The target was large ribosomal subunit protein uL24 from Spirochaetales, possibly a single domain of it. Its site spanned strands and loops, mixing charged, polar and hydrophobic side chains.

Target sequence: MQNKTTVNTKLKKNDLVMVVSGKEKGKTGRILKLDLNKGRVIVEGVNMVKKAVRRKDQNDRGGIMEIEGSIHISNVMAVDKSGKPTRLTFTLDNGKKVRTSVRTGEAL

The starting binder was a 121-residue nanobody: DVQLQESGGGSVQAGGSLTLSCTASGLDPRYTSMGWYRQAPGKERELIATIFRLGLIYYKDSVQGRFIITRDNTGDNTKSTVTLQMNRLKPEDTAVYYCNTYNVRTGRETWGQGTRVTVSS

Predicted starting complex, target first:
């Protein structure tokens, strides 16, 4: 069985990230969804696009809504506790790997 | 401005259930995510569950399958109530639980005052 060692990210659903390039640069939000096969991410409040929403559910209003479009994962970085974008590494805390800011040395 | 009213909580024996409720007013539910955090004594505040504005739900692994978050955006689109049903409670669930809102259009975040939950063995 062949493992894909080149498709590796430390980002996870619900991480706080900052957009570090492109038209959305500087915005922050939590990751709603990751698509590692396409290298894309959906971030809450980022890349808002208008989309017609049609629902058959009687509790659904339908109509035009602003919905987060995907962006390339390379355009975001995790935000550490100091509020700044950082790369991540792993450190051990009680024998468990925890994601850690390379900028501050503290767990995310 | 968003106003949060939390209720529920209290003391229960291990294996029991509690329901927390949080009603937010002064918000647009179409653009607001809501969730629950908790903080045990001597520990950092941790995210337990989120229900995002379009219905996607997140649970922390340690509560998955025991806790159920639901949301009711009743009638007038100015109020939203989120409920956390906590089942099969363990002493490790003892903490102060905080309701949180996040508006995706403004970036504003609002926190509840906290609701104490004590689970005794």
């Amino acid at each position: 069985m062949q493992n894909k060692t080149t498709v590796n990210t430390k980002l996870k659903k619900n991480d706080l990230v900052m957009v570090v390039s492109g038209k959305e640069k500087g915005k922050t939000g939590r990751i709603l969804k990751l698509d590692l096969n396409k290298g894309r991410v959906i971030v809450e409040g980022v890349n808002m696009v208008k989309k017609a929403v049609r629902r058959k559910d009687q509790n659904d209003r339908g109509g035009i809504m602003e919905i987060e479009g995907s962006i390339h994962i390379s355009n975001v970085m995790a935000v550490d506790k100091s509020g700044k974008p950082t790369r991540l590494t792993f450190t051990l805390d009680n024998g468990k790997k925890v994601r850690t800011s390379v900028r501050t040395g503290e767990a995310l | 401005d968003v106003q949060l009213q939390e209720s529920g909580g209290g003391s229960v024996q291990a294996g029991g259930s509690l329901t927390l409720s949080c009603t937010a007013s002064g918000l647009d539910p179409r653009y607001t995510s809501m969730g629950w955090y908790r903080q045990a004594p001597g520990k950092e505040r941790e995210l337990i569950a989120t229900i995002f504005r379009l219905g996607l739900i997140y649970y922390k692994d340690s509560v998955q399958g025991r806790f159920i978050i639901t949301r009711d955006n009743t009638g007038d689109n100015t109020k939203s109530t989120v409920t956390l049903q906590m089942n099969r409670l363990k002493p490790e669930d003892t903490a102060v639980y905080y309701c949180n809102t996040y508006n995706v259009r403004t970036g504003r975040e609002t926190w509840g005052q906290g609701t104490r939950v004590t689970v005794s063995s």

Numbering runs sequentially along each chain, not by an antibody scheme. All structures and outcomes came from computation, not experiment. Each candidate was built from the best design so far, and its replacements were carried forward only where stated.

## Candidate 1: R30G and Y102A

Binder R30, in CDR1, grazed target M65, while Y102, in CDR3, lay against target E44. The consequence of R30G with Y102A was weaker predicted binding. No reliable pose emerged. Lost packing or a more flexible CDR1 may have been responsible.

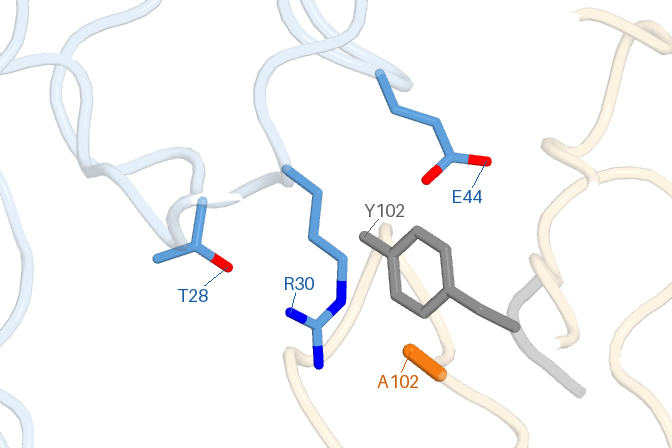
Y102A is shown near target T28, R30 and E44, with the old side chain gray, the new one orange and target residues blue. The close-ups each come from a single predicted structure, whose polar contacts are dashed; some don't hold up in repeat predictions, and the text doesn't count them.

## Candidate 2: L56H and Y58N

In the binder's CDR2, L56 rested on target L32 and Y58 on target N14. The L56H, Y58N variant was predicted to engage the target less strongly than the starting design did. Its placement was uncertain, but these more polar side chains may have packed less well.

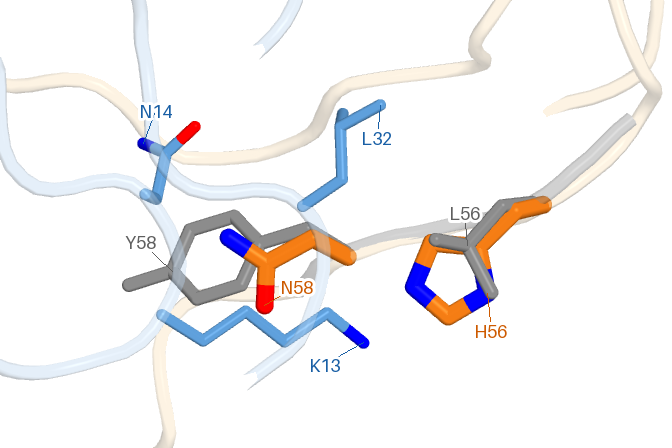
L56H and Y58N are overlaid on the earlier pose beside target K13, N14 and L32.

## Candidate 3: Y58R

Y58R exchanged the binder's ring at target N14 for a flexible, positive side chain. Predicted affinity went down. The new contacts could not be assigned, though arginine plausibly lost aromatic packing and brought like charge near target K13.

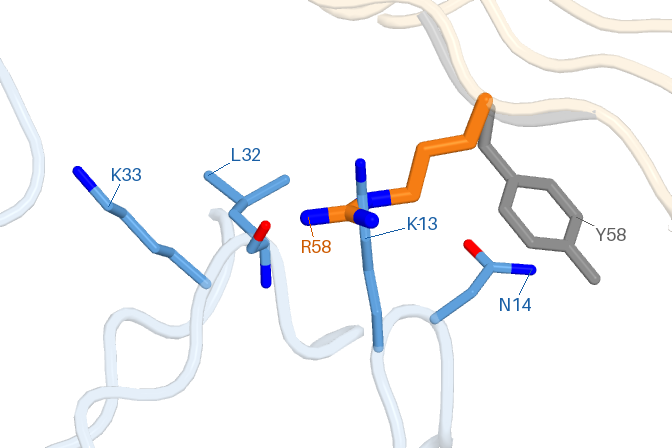
Y58R is overlaid on the earlier pose beside target K13, N14, L32 and K33.

## Candidate 4: Y58W

Y58W replaced the same tyrosine at target N14 with a larger aromatic group. Provided it was present, the binder's modelled hold tightened. W58 covered target K13 as well as N14, suggesting that the broader ring supplied useful packing. Binder L47 also gained contact with target R30, and binder L56 with target K33. Y58W was carried forward.

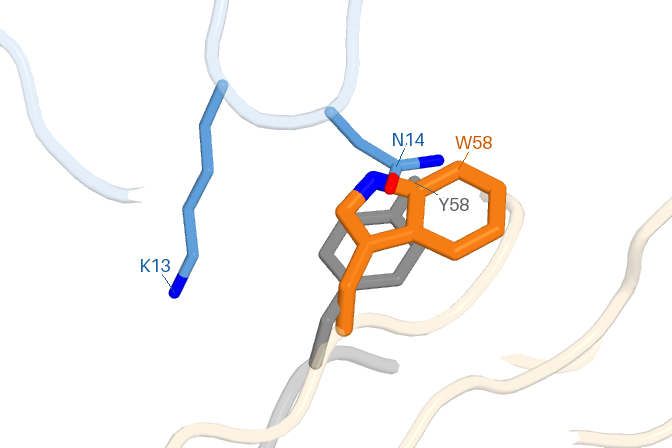
Y58W is shown with target K13 and N14.

## Candidate 5: W58Q and R105N

The binder was altered by W58Q, at the ring covering target K13 and N14, and R105N, at a CDR3 residue that now only brushed target E66. Its predicted grip was thereby greatly loosened. No dependable pose resulted. Losing the ring was a plausible cause, but neither replacement was tested alone.

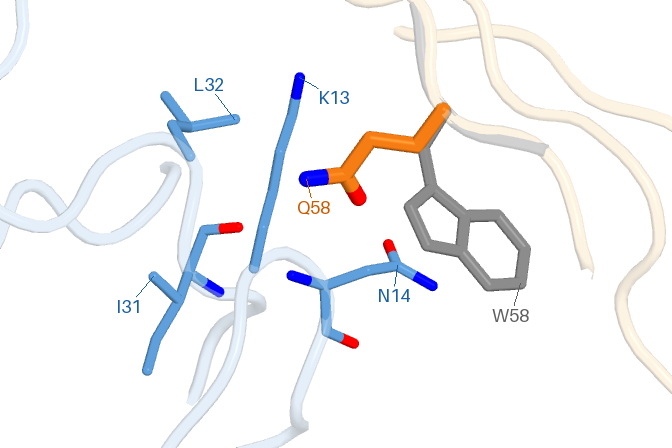
W58Q is overlaid on the earlier pose beside target K13, N14, I31 and L32.

## Candidate 6: L54E and R105I

Binder L54 nestled against target M65 and I67, while R105 skimmed target E66. L54E with R105I resulted in weaker predicted binding. The geometry remained unsettled, but placing a carboxylate against hydrophobic side chains may have been costly.

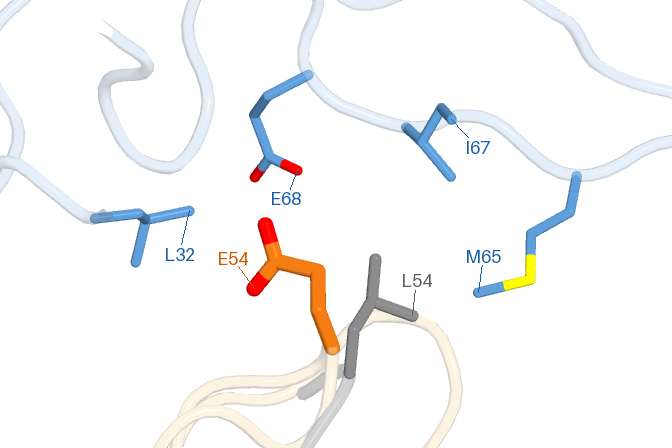
L54E is overlaid on the earlier pose beside target L32, M65, I67 and E68.

## Candidate 7: F52L and R53Y

Binder F52 leaned on target L32 and E44. Its neighbour R53 hydrogen-bonded to the target's E66 backbone and formed a salt bridge with target E68. The F52L, R53Y variant was predicted to engage far less strongly than the best design so far. It could not be placed reliably, although tyrosine would lack the charge for that bridge.

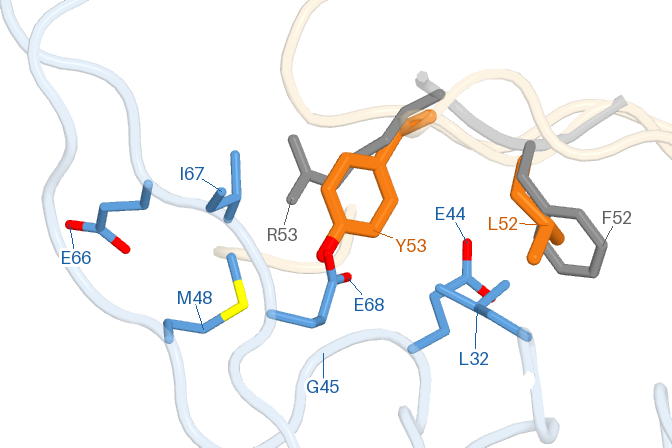
F52L and R53Y are overlaid on the earlier pose near target L32, E44, E66 and E68.

## Candidate 8: L56Q

L56Q put an amide where the binder's leucine met target L32 and K33. Predicted affinity stayed about the same. Q56 made only glancing contact with target K13 and L32, suggesting that the leucine's packing was dispensable. The best design so far kept L56.

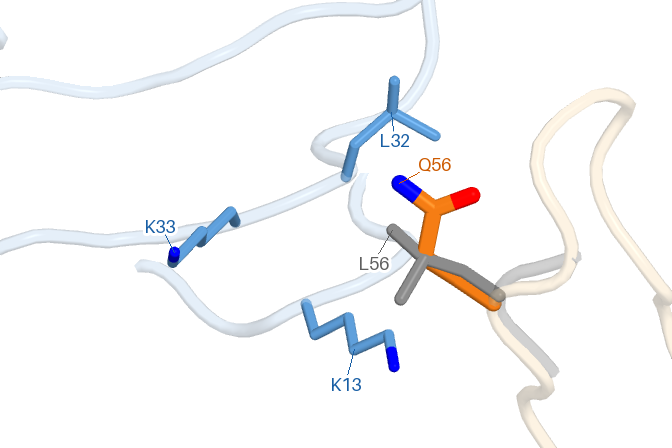
L56Q is shown with target K13, L32 and K33.

## Candidate 9: S33L and R53S

Binder S33, in CDR1, hydrogen-bonded to target E44, and R53 held target E66 and E68. With S33L and R53S present, the modelled hold loosened sharply. There was no trustworthy pose, but leucine lacks serine's hydroxyl and serine lacks arginine's reach and charge, so either change could have hurt.

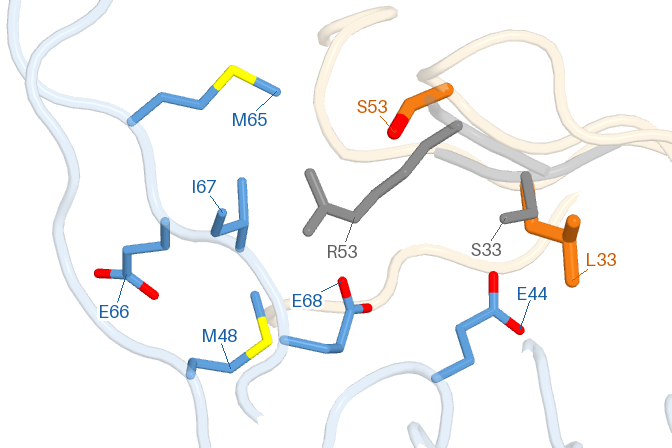
S33L and R53S are overlaid on the earlier pose near target E44, E66 and E68.

## Candidate 10: S33A and I57T

The binder was altered by S33A, removing the hydroxyl bonded to target E44, and I57T, at a CDR2 residue whose backbone bonded to target K13. Its predicted grip was thereby loosened greatly. The arrangement was uncertain, and the missing hydroxyl was a possible cause rather than an isolated one.

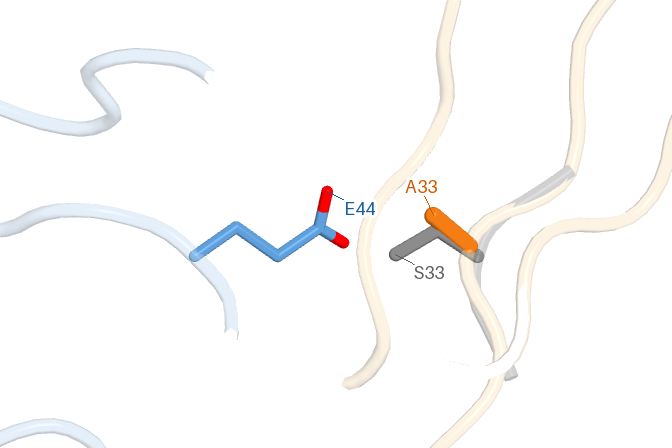
S33A is overlaid on the earlier pose beside target E44.

## Candidate 11: R53N and Y102I

Binder R53 reached target E66 and E68, and Y102 rested on target E44. The consequence of R53N with Y102I was much weaker predicted binding. No clear binding mode appeared. Short, neutral asparagine probably could not stand in for arginine, though the lost ring may also have mattered.

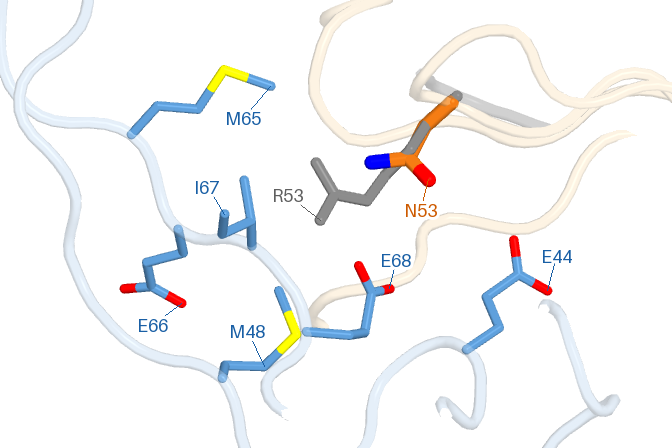
R53N is overlaid on the earlier pose near target E44, E66 and E68.

## Candidate 12: F52A and Y102R

F52A removed the binder's ring at target L32 and E44, and Y102R replaced another ring at target E44. This variant was predicted to engage the target far more strongly than the best design so far.

A52 hardly reached its old partners, whereas R102 hydrogen-bonded to the side chain and backbone of target T28. Hydrogen bonds also appeared from binder T50 to target N14 and from the binder's R53 backbone to target E44. Binder L56 traded target K33 for K13, and binder Y31 lost its bond to the target's E66 backbone. Less bulk may have let CDR2 settle while arginine reached a new polar partner, but their contributions were not separated. Both replacements were carried forward.

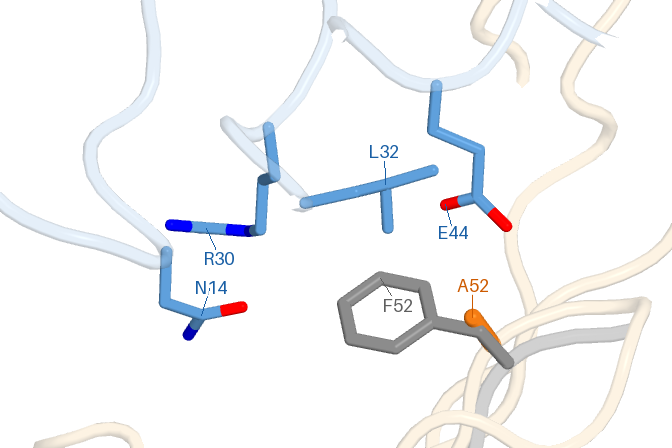
F52A is shown with target N14, R30, L32 and E44.

## Candidate 13: T50D and R53F

Binder T50 bonded to target N14, while R53 engaged target E44, E66 and E68. Predicted affinity for the T50D, R53F variant fell steeply. Its contacts were unresolved, but both replacements made CDR2 more negative, which probably suited these glutamates poorly.

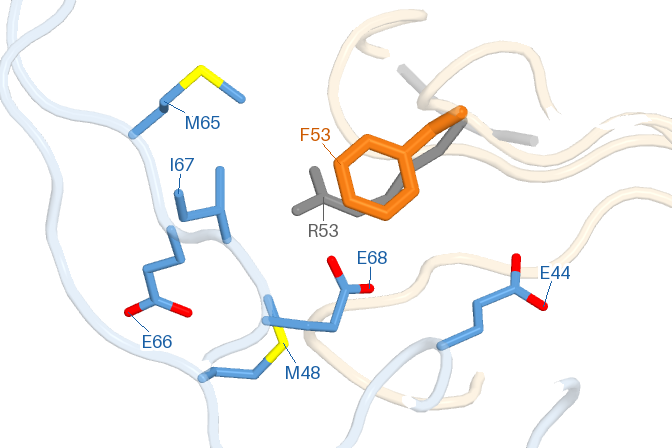
R53F is shown near target E44, E66 and E68.

## Candidate 14: R53Y

R53Y alone replaced the binder's arginine at target E44, E66 and E68. With it present, the modelled hold loosened greatly. Although no pose was convincing, this candidate isolated the position. Tyrosine presumably could not reproduce arginine's pairing with target E68 and its bond to the E66 backbone.

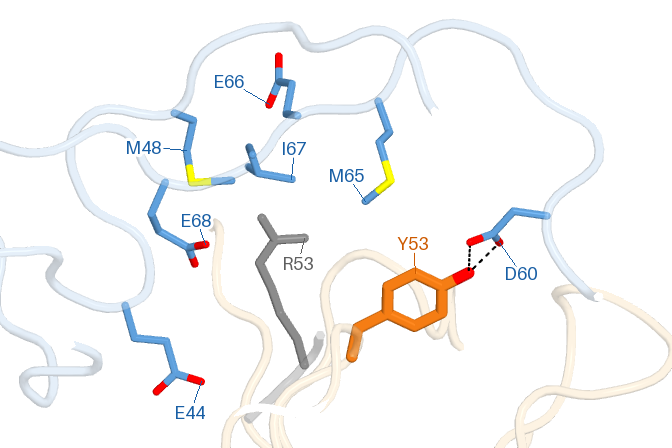
R53Y is shown near target E44, M65, E66 and E68.

## Candidate 15: R53Y and W58D

The binder was altered by R53Y, at those same glutamates, and W58D, at the ring lying on target N14. Its predicted grip was thereby much loosened, and its position became uncertain. R53Y alone had already caused a large loss, so the aspartate's effect could not be read.

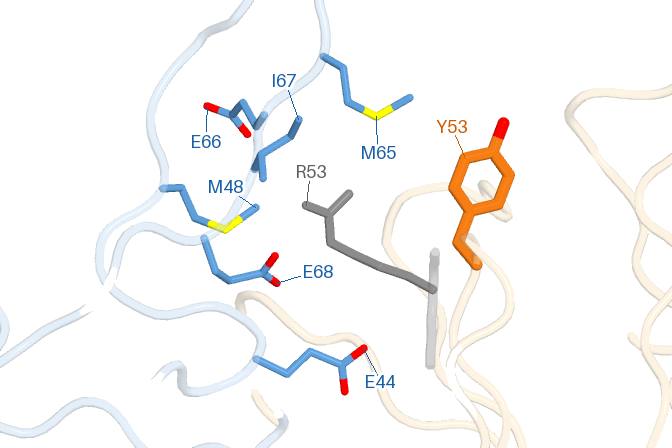
R53Y is overlaid on the earlier pose near target E44, E66 and E68.

## Candidate 16: L56Q and I57T

Binder L56 now lay against target K13 and L32, while I57 only grazed K13. The consequence of L56Q with I57T was stronger predicted binding. Q56 lightly touched target L32, and the T57 backbone hydrogen-bonded to target K13. Isoleucine had made that bond earlier, so the pair may have helped by adjusting the backbone's position. Both replacements were carried forward.

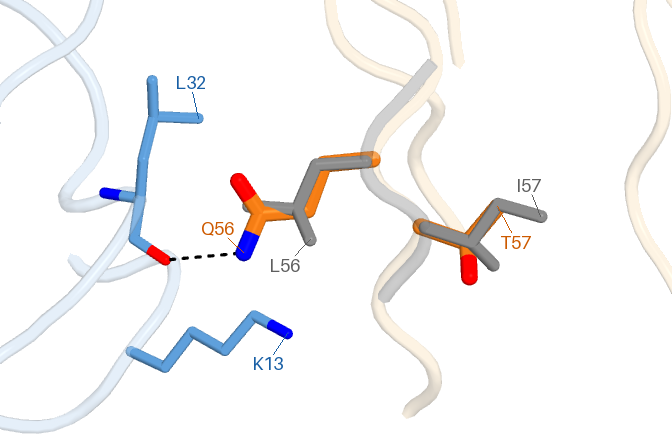
L56Q and I57T are shown with target K13 and L32.

## Candidate 17: Y31I and V104G

Binder Y31 hydrogen-bonded to target E66, and V104, in CDR3, sat against target E44 and G45. The Y31I, V104G variant was predicted to engage far less strongly than the best design so far. I31 met target G45, the G104 backbone bonded to target T28, and R102 reached target L16. However, binder R102 lost its bond to the T28 backbone, and framework Y37 lost its bond to target R30. The new contacts apparently did not repay those surrendered.

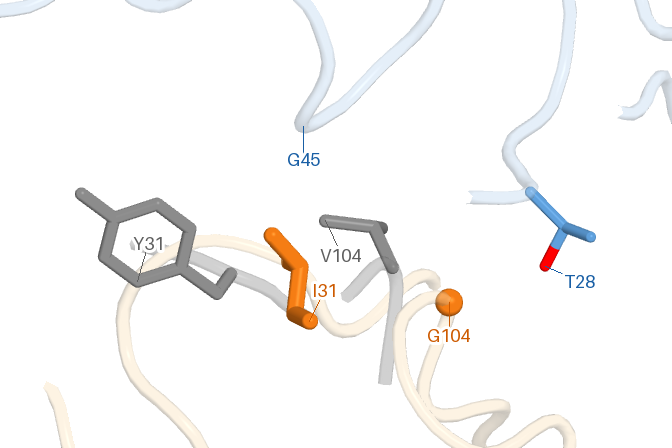
Y31I and V104G are shown with target T28 and G45, the old binder overlaid on the new pose.

## Candidate 18: Q56F and V104Y

Binder Q56 skimmed target L32, and V104 covered target E44 and G45. Predicted affinity for the Q56F, V104Y variant went down sharply. F56 packed against target L32, and Y104 against target E44, G45 and M48. These contacts did not explain the loss.

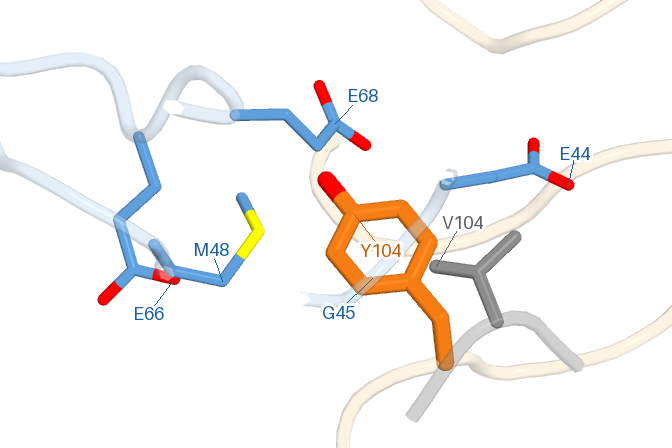
V104Y is shown with target E44, G45, M48, E66 and E68.

## What the predictions favored

Candidate 16 was the best overall, with far stronger predicted binding than the start and a confidently modelled interface. It carried F52A, L56Q, I57T, Y58W and Y102R.

Final sequence: DVQLQESGGGSVQAGGSLTLSCTASGLDPRYTSMGWYRQAPGKERELIATIARLGQTWYKDSVQGRFIITRDNTGDNTKSTVTLQMNRLKPEDTAVYYCNTRNVRTGRETWGQGTRVTVSS

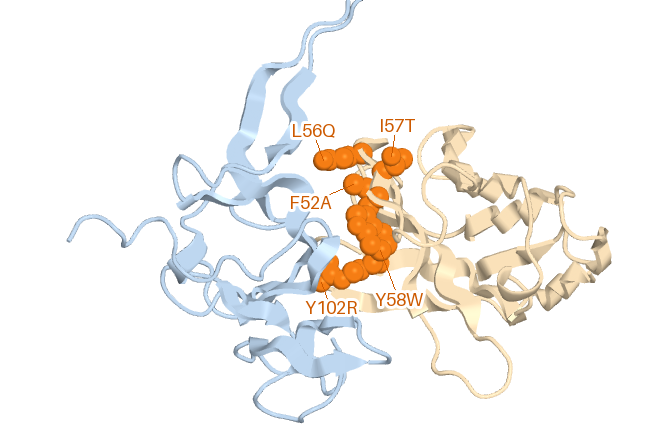
The final complex is shown with the target pale blue, the binder pale orange and side chains differing from the start as orange spheres.

The predictions favored arginine at binder position 53, facing target E66 and E68, and a broad aromatic ring at 58, over target K13 and N14. Single replacements supported both. They also favored two pairs: small A52 with long, hydrogen-bonding R102 at target T28, and polar Q56 with T57 near target L32 and K13.

Less direct evidence, from paired replacements, favored keeping the binder's hydroxyl-bearing Y31, S33 and T50 for target E66, E44 and N14, respectively, along with hydrophobic L54 and compact V104. In the framework, binder Y37 bonded to target R30 and binder E44 paired with target K81, though neither was varied. The changes to avoid, by these predictions, were removing the arginine at 53 or the ring at 58 and, more tentatively, adding acidic residues to CDR2.